Notes on an Antibody Fv Against KdsD

This site mixed chemistries that ask for different partners. Arginines, a lysine and histidines sat close to aspartates and a glutamate, so a charged side chain that suited one neighbor could repel the next. Between them lay small greasy patches and stretches of exposed loop backbone, which call for snug packing and for hydrogen bonds. The target was arabinose 5-phosphate isomerase KdsD from Burkholderiales, an enzyme on the route to the Kdo sugar of bacterial lipopolysaccharide; the sequence used may be only one of its domains. Nothing here was tested at the bench: the structures, and every verdict on binding, came out of a computer model.

Target, KdsD: MGRRLLTHVRDVMRRGVDVPQVAQDVSSVALMREMSAKGLGCSAVVNASGELVGIFTDGDLRRCVEAGVDLRSRTAQDVMHARPLTIKPDLLAVAAARMMEEHGITAVLVADDNQRLQGVVHIRDLMRAKVI

Starting binder, an antibody Fv with chains VH and VL: VH: QVQLVESGGGVVQPGRSLRLSCAASGFLFFPQDMHWVRQAPGKGLEWVAVIKVRDGKTSYIESVKGRFTISRDNSKNTLYLQMNSLRVEDTAVYYCALAGSYGTPPGDNWGQGTLVTVSS VL: DVVMTQSPLSLAVTLGQPASISCRSTQSLQDEGGNTYLNWFQQRPGQSPRRLIYKGSNRASGVPDRFSGSESGTDFTLKISRVEAEDVGLYYCMQDLKTPFTFGQGTKVEIK

Computed backbone of the complex, before any changes:
Amino acid sequence: MGRRLLTHVRDVMRRGVDVPQVAQDVSSVALMREMSAKGLGCSAVVNASGELVGIFTDGDLRRCVEAGVDLRSRTAQDVMHARPLTIKPDLLAVAAARMMEEHGITAVLVADDNQRLQGVVHIRDLMRAKVI
Amino acid sequence: QVQLVESGGGVVQPGRSLRLSCAASGFLFFPQDMHWVRQAPGKGLEWVAVIKVRDGKTSYIESVKGRFTISRDNSKNTLYLQMNSLRVEDTAVYYCALAGSYGTPPGDNWGQGTLVTVSS
Amino acid sequence: DVVMTQSPLSLAVTLGQPASISCRSTQSLQDEGGNTYLNWFQQRPGQSPRRLIYKGSNRASGVPDRFSGSESGTDFTLKISRVEAEDVGLYYCMQDLKTPFTFGQGTKVEIK
């Protein structure tokens, strides 16, 4: 039980192919397919160097539709929010929970000091790890 | 290519009203937090107001609360600043800007500014 | 309100030499995830501002690598490794952690 209070973000985060992500130049349709395939309500957007440059969420998609945006003609870079909120992998997992509460979000992207995408933590991952 | 063009500035007497507009083109206007920033002649930058994309919430500096209203019209890709009960200290160049907690690609954008002069 | 204090307010620099501008906040600009809500803006004479640095140390797109940002606690530094003629203008730090968002007073950079 004491180990749950010492659990780090890297211990609970999703990694590799389980992380929703697309290149910035892919179509918005491909972005939406990635979001659906991974089922986390969001996708990271990375540049050609592999740096994290953006995020797109189900809420953003809803707002695009409400505004009448023709998503078929747009890229991930066109629709994303730049400079996404992140958490570092070596922080305690409870810090991820606090960020989710403070910002009203259910998933947080994990990035290192060089803006490299390392993973994603979803609120369900924190529940499974008994962090919350 | 993103472009932001402010309009609606001019010379007005204290106590009067003006409405500033900021027209956006070349990108998706609505998915971004939008700000007004002002700069009095020969002075530094002062943040004035934001309207958040996520929930439409607004925030203002204390000196303009109750007098200024930030709003947006996504169908026209336009941000507004309604300025009522203007005071001499509101004299400034007013910029709209895409800057804040959630930035926008490509790059951050500022308009060229519109001058508001409040004088008797 | 979070107060941002810049120094110096004016800086005369020889071309090709380094320049350094400091900014201090009255409180931490980090959230629980370690995101730093500190930006640096440049305003060339007669122009609108542009962002140079975000999150304390990340260069914005198109900003030359001679610009760098660093932080230590509530102290922030913008460095220009080799000043060029085009670097003349006003520089501002800005926090966007808490509304009202606040700028430093600005630093005027000139070539001597």

Residues were numbered straight along each chain. In the starting model, VH CDR-H1 lay on the target's helix around R63, C64 and A67 and on nearby V69, R74 and V79. CDR-H3 met the loop from A82 to L85. On VL, E32 formed a salt bridge with target R98, and N35 hydrogen-bonded to T86. Each mutant below was compared with the incumbent, the best design up to that point.

The first mutant carried one edit, VH F30->V in CDR-H1. It was predicted to bind better than the starting design and became the incumbent. F30 had packed on target R63, C64, A67 and V69; V30 kept only R63 and C64. Elsewhere, VH V53 gained packing on R63 and VH T104 a hydrogen bond to R83, while a few other hydrogen bonds were lost. The smaller side chain may simply have fitted this helix surface better.

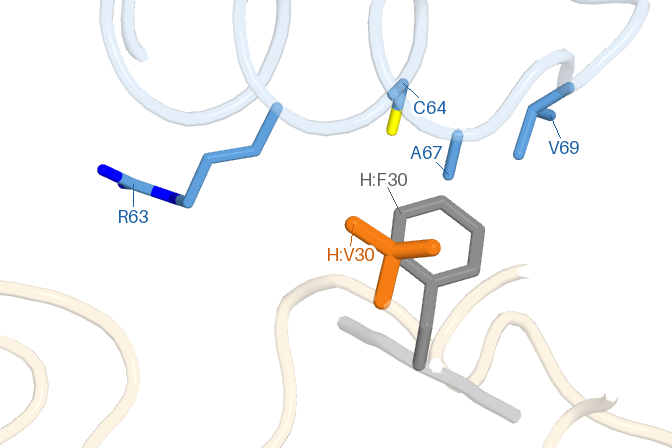
VH F30->V, with the old side chain in gray, the new one in orange and target residues R63, C64, A67 and V69 in blue. Each close-up shows one of several predicted models, with close polar atoms joined by dashes; the text follows the consensus of the predictions, so the two can differ.

The next mutant combined VH L28->I in CDR-H1 with G103->W and P105->E in CDR-H3. Predicted affinity decreased, and the incumbent stayed. I28 still packed on V79 and reached R74 and D78, but lost V69. G103 had paired backbone to backbone with target A82, and W103 made only slight contact there. E105 found no lasting partner. The bulk of tryptophan may have cost the A82 pairing, though three edits came together.

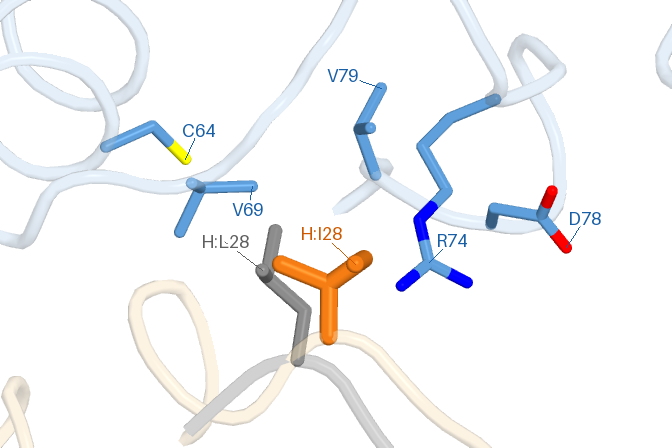
VH L28->I beside target residues C64, V69, R74, D78 and V79.

Another triple edit followed: VH L28->F, G103->I and T104->N. This mutant was predicted to bind more weakly, so the incumbent was kept. F28 covered more of the target than L28 had, adding C64, L71, R74 and D78 to V69 and V79. In CDR-H3, however, I103 lost the backbone pairing with A82, and N104 lost the hydrogen bond T104 had made to R83. Those losses may have outweighed the wider packing.

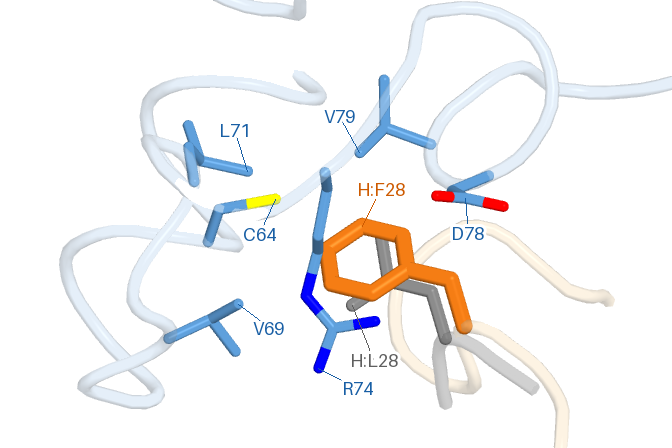
VH L28->F beside target residues C64, V69, L71, R74, D78 and V79.

VH G103->S was then paired with VL D31->Q in CDR-L1. The model predicted a large loss in binding, and the incumbent stood. S103 had no steady contact where G103 had paired with A82. Q31 kept D31's hydrogen bond to target H103 and added one to E102. The lost pairing is a possible cause, but the two edits were not separated.

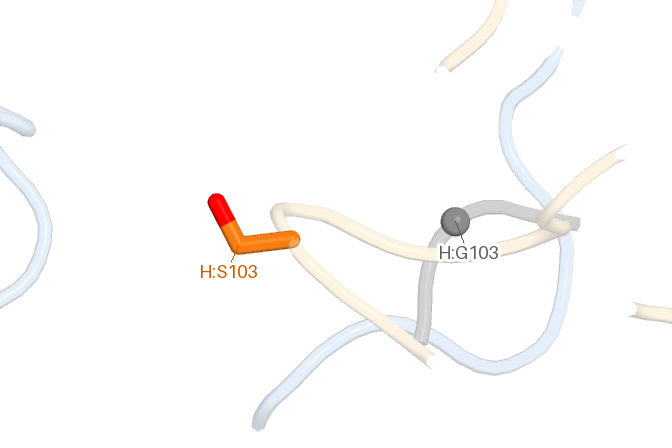
VH G103->S, with the old binder laid onto the new pose and no target residue close enough to be drawn.

Three loops changed together in the next mutant: VH P31->N in CDR-H1, VH Y102->F in CDR-H3 and VL E32->L in CDR-L1. It was predicted to bind more tightly and replaced the incumbent. P31 had packed on target H81; the side chain of N31 instead hydrogen-bonded to R63 and to the backbone of D60. F102 kept Y102's packing on L85 but not on R83. E32 had touched R98 and M99 with its negative charge close to that of E102, whereas L32 packed on R98 without that charge. Relief from repulsion may have helped, alongside the new polar contacts of N31.

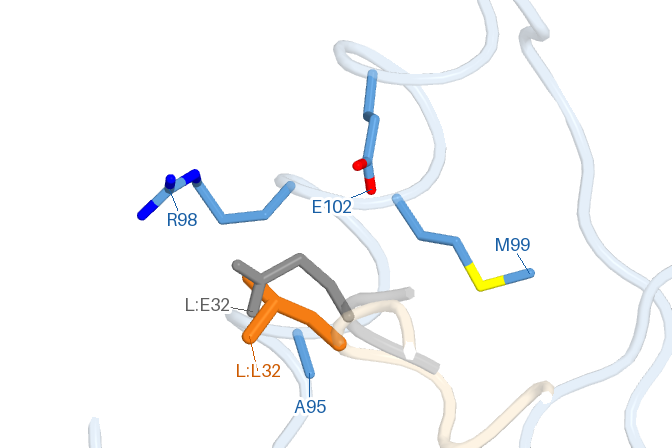
VL E32->L beside target residues A95, R98, M99 and E102.

VH N31->Y was next tried with VL G33->N, in CDR-L1. Binding was predicted to be far worse, and the incumbent remained. The model did not settle on a reliable arrangement, so the new contacts cannot be read. N31 had held D60 and R63, while G33 had only grazed T86, I87, L91 and M99. Tyrosine may have been too large for the spot asparagine had filled.

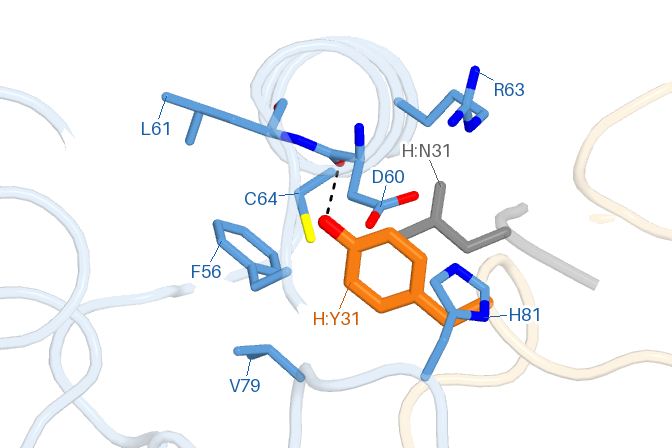
VH N31->Y beside target residues F56, D60, L61, R63, C64, V79 and H81.

A CDR-H3 mutant joined VH G100->A to VH F102->L. Predicted affinity decreased, leaving the incumbent in place. A100 lost G100's slight contact with target R83. L102 packed on R83 rather than on L85, where F102 had been. Swapping an aromatic partner on greasy L85 for a contact with a charged residue may have been a poor exchange.

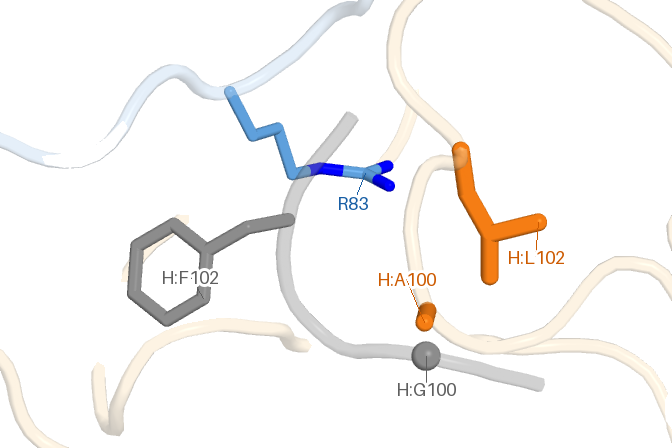
VH F102->L and G100->A, with the old binder laid onto the new pose and target residue R83 drawn.

VH L28->Y was then combined with VH F102->N. A gain in binding was predicted, and this mutant became the incumbent. L28 had packed on V69 and V79; Y28 packed on V69 and R74, hydrogen-bonded to R74 and paired its backbone with that of D78. N102 gave up the packing on L85. The binder also shifted: N31 and VH Q32 gained hydrogen bonds around V79, M80 and H81, while G103 lost its backbone bonds to H81, A82 and R83. Tyrosine can both pack and hydrogen-bond, which may suit this mixed patch.

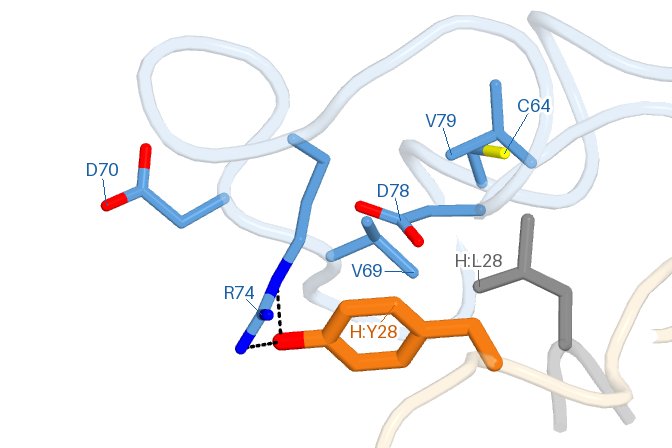
VH L28->Y beside target residues C64, V69, D70, R74, D78 and V79.

Three neighbors in CDR-H3 were edited next: VH G100->T, S101->N and N102->F. The mutant was predicted to bind far more weakly, and the incumbent was retained. T100 and N101 both gained backbone hydrogen bonds to target R83, and F102 packed on L85 again. Yet the pose moved, and Y28 lost its backbone pairing with D78 while N31 lost its links to V79 and H81. The gains in CDR-H3 may not have paid for those losses in CDR-H1.

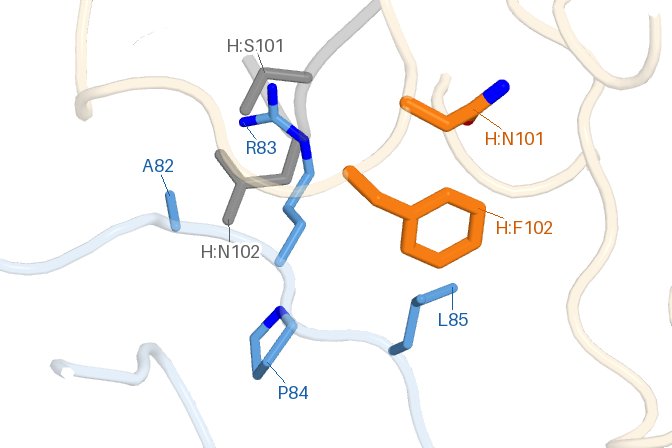
VH N102->F and S101->N, with the old binder laid onto the new pose and target residues A82, R83, P84 and L85 drawn.

On VL, CDR-L1 took L32->V and N35->P. This pair was predicted to diminish binding, so the incumbent held. V32 still packed on target R98 and M99. N35 had hydrogen-bonded to both the side chain and the backbone of T86, and P35 only brushed T86 and K88. Proline's side chain cannot hydrogen-bond, which probably contributed, although L32->V was not tested apart.

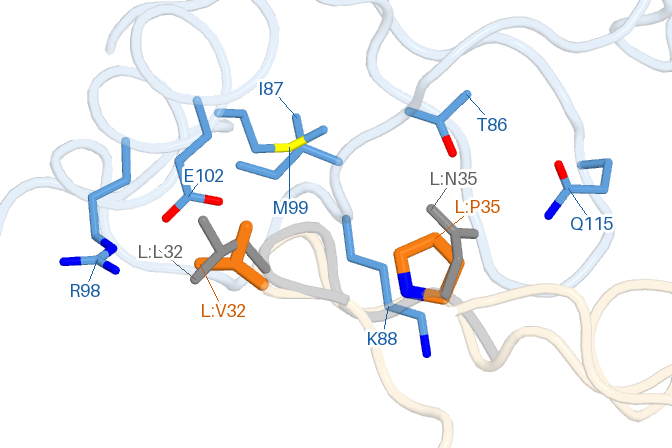
VL L32->V and N35->P beside target residues T86, I87, K88, R98, M99, E102 and Q115.

Another mutant held VH Y28->L and D33->Y in CDR-H1 and S101->R in CDR-H3. A severe loss was predicted, and the incumbent stayed. No dependable pose emerged. Y28 had bonded to R74 and D78, while D33 and S101 had each touched R83 only lightly. Placing R101 near the like-charged R83 may have been unfavorable, but the edits cannot be told apart.

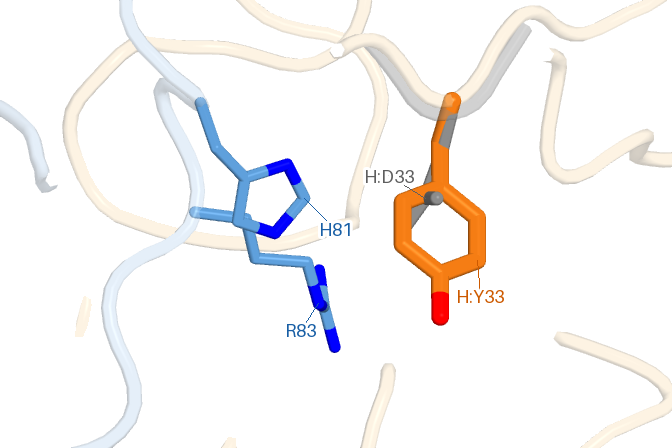
VH D33->Y, laid onto the earlier design's pose, with target residues H81 and R83 drawn.

VH N31->A was tried with VH G107->A in CDR-H3 and VL L32->K. Binding was again predicted to be much worse, and the incumbent was unchanged. The model gave no trustworthy placement. N31's side chain had hydrogen-bonded to R63 and to the backbones of D60 and V79, which alanine's cannot do. L32 had packed on R98, close to which lysine would bring a like charge. G107 had made no steady contact.

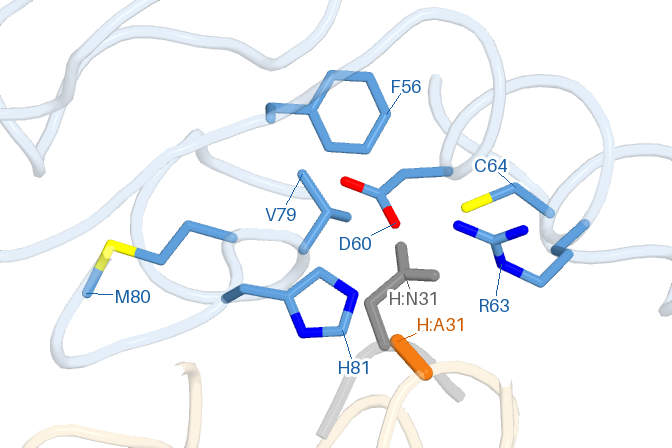
VH N31->A beside target residues F56, D60, R63, C64, V79, M80 and H81.

The next mutant joined VH F27->L in CDR-H1 to VL G33->I in CDR-L1. It was predicted to bind far worse than the incumbent, which was kept. Here too the modelled pose was unreliable. F27 had only grazed D78, but G33 had paired backbone to backbone with K88. Isoleucine's bulk may have disturbed that pairing; the contacts cannot settle it.

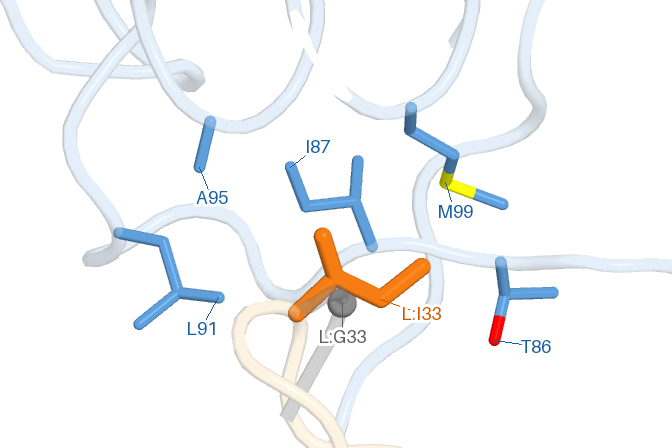
VL G33->I beside target residues T86, I87, L91, A95 and M99.

VH Y28->R, R54->N (CDR-H2) and S101->T were then made together. Predicted affinity decreased sharply, and the incumbent remained. R28 bonded to the backbones of D78 and M80 but lost Y28's contacts with V69 and R74. N54 bonded to R63, yet R54's salt bridge with D60 was gone. T101 packed on H81. The pose shifted, and Q32 lost its bonds to M80 and A82. Losing the opposite-charge pair with D60 may have mattered.

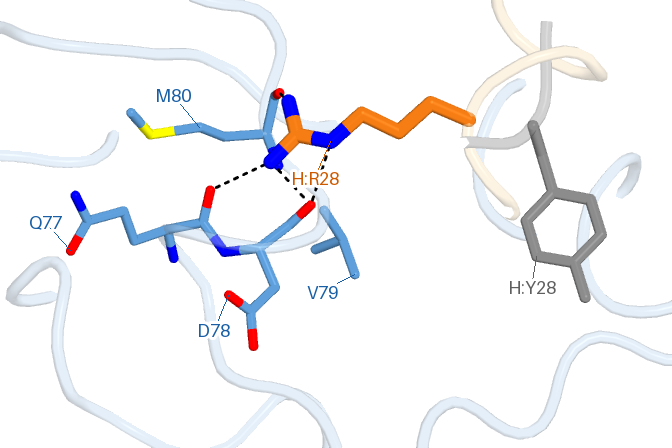
VH Y28->R, with the old binder laid onto the new pose and target residues Q77, D78, V79 and M80 drawn.

VH S101->T returned with VH P106->K in CDR-H3 and VL L32->T. The prediction was a large loss, so the incumbent stood. T101 gained a backbone hydrogen bond to R83, and T32 bonded to E102 while packing on A95 and R98. K106, however, lost P106's packing on Q77. The pose moved as well, costing Y28's pairing with D78 and bonds from N31 and Q32. That lost CDR-H1 network may explain part of the result.

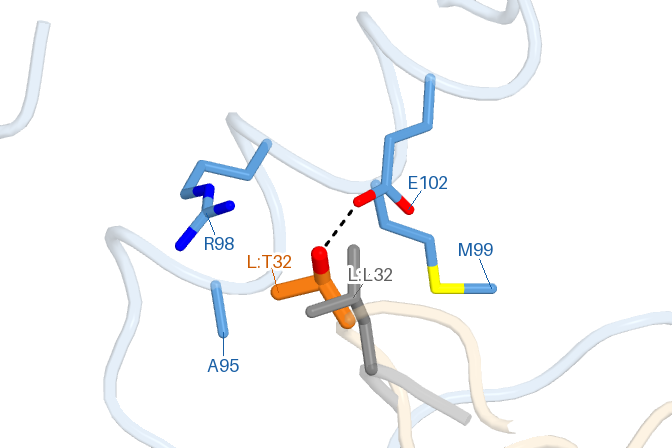
VL L32->T beside target residues A95, R98, M99 and E102.

The last mutant changed VL alone: L32->F and G33->S in CDR-L1, and Y54->F in the framework. It was predicted to bind far more weakly, and the incumbent was not replaced. F32 packed on A95, R98, M99 and E102, S33 kept the backbone pairing with K88, and F54 touched R83 as well as Q115. VL D96 lost a backbone hydrogen bond to R83, but the contacts otherwise looked fuller and do not explain so large a drop.

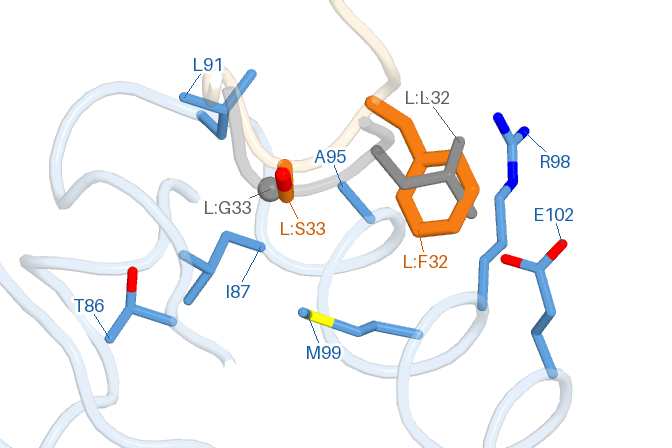
VL L32->F and G33->S beside target residues T86, I87, L91, A95, R98, M99 and E102.

The best design overall was therefore the mutant that introduced VH Y28 and N102, which also carried VH V30 and N31 and VL L32. It was predicted to bind far better than the starting design, and the model was confident of its interface.

Final binder, VH and VL: VH: QVQLVESGGGVVQPGRSLRLSCAASGFYFVNQDMHWVRQAPGKGLEWVAVIKVRDGKTSYIESVKGRFTISRDNSKNTLYLQMNSLRVEDTAVYYCALAGSNGTPPGDNWGQGTLVTVSS VL: DVVMTQSPLSLAVTLGQPASISCRSTQSLQDLGGNTYLNWFQQRPGQSPRRLIYKGSNRASGVPDRFSGSESGTDFTLKISRVEAEDVGLYYCMQDLKTPFTFGQGTKVEIK

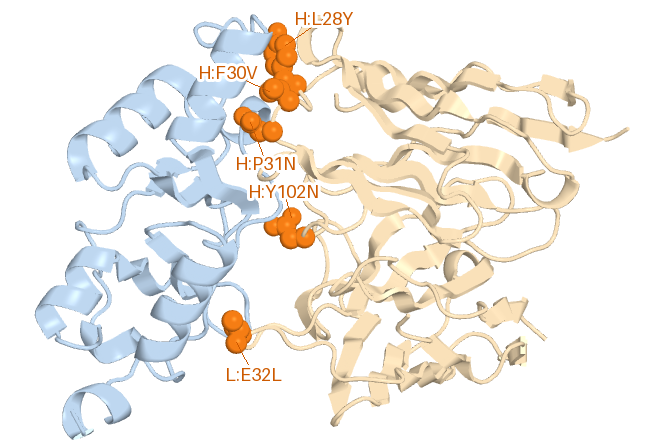
The whole final complex, with the target in pale blue, the binder in pale orange and the side chains that differ from the start as orange spheres.

Taken together, the predictions favored a binder anchored through VH CDR-H1. Position 30 wanted a small greasy side chain against R63, C64 and A67, the only preference here shown by an edit made alone. Position 28 favored tyrosine, which could pack on V69 and bond to R74; leucine, isoleucine, phenylalanine and arginine were all in weaker designs, though always with other edits. Position 31 favored asparagine, a compact polar residue able to reach D60, R63 and V79, over tyrosine or alanine. R54 was worth keeping opposite D60.

On VL, leucine at 32 suited R98 and M99 better than the starting glutamate or the later valine, lysine, threonine and phenylalanine, again only in combinations. N35 was best left to bond with T86, and G33 left as glycine beside K88. In VH CDR-H3, replacing G103 or S101 never accompanied a gain, but G103's own backbone bonds vanished in the best design, so its role is unsettled. Position 102 depended on its surroundings: phenylalanine appeared in both a better and a worse mutant, and asparagine in the best one. The predictions advise against adding positive charge near R83 or R98, bulk at tight glycines, or new CDR-H3 contacts that cost the CDR-H1 network.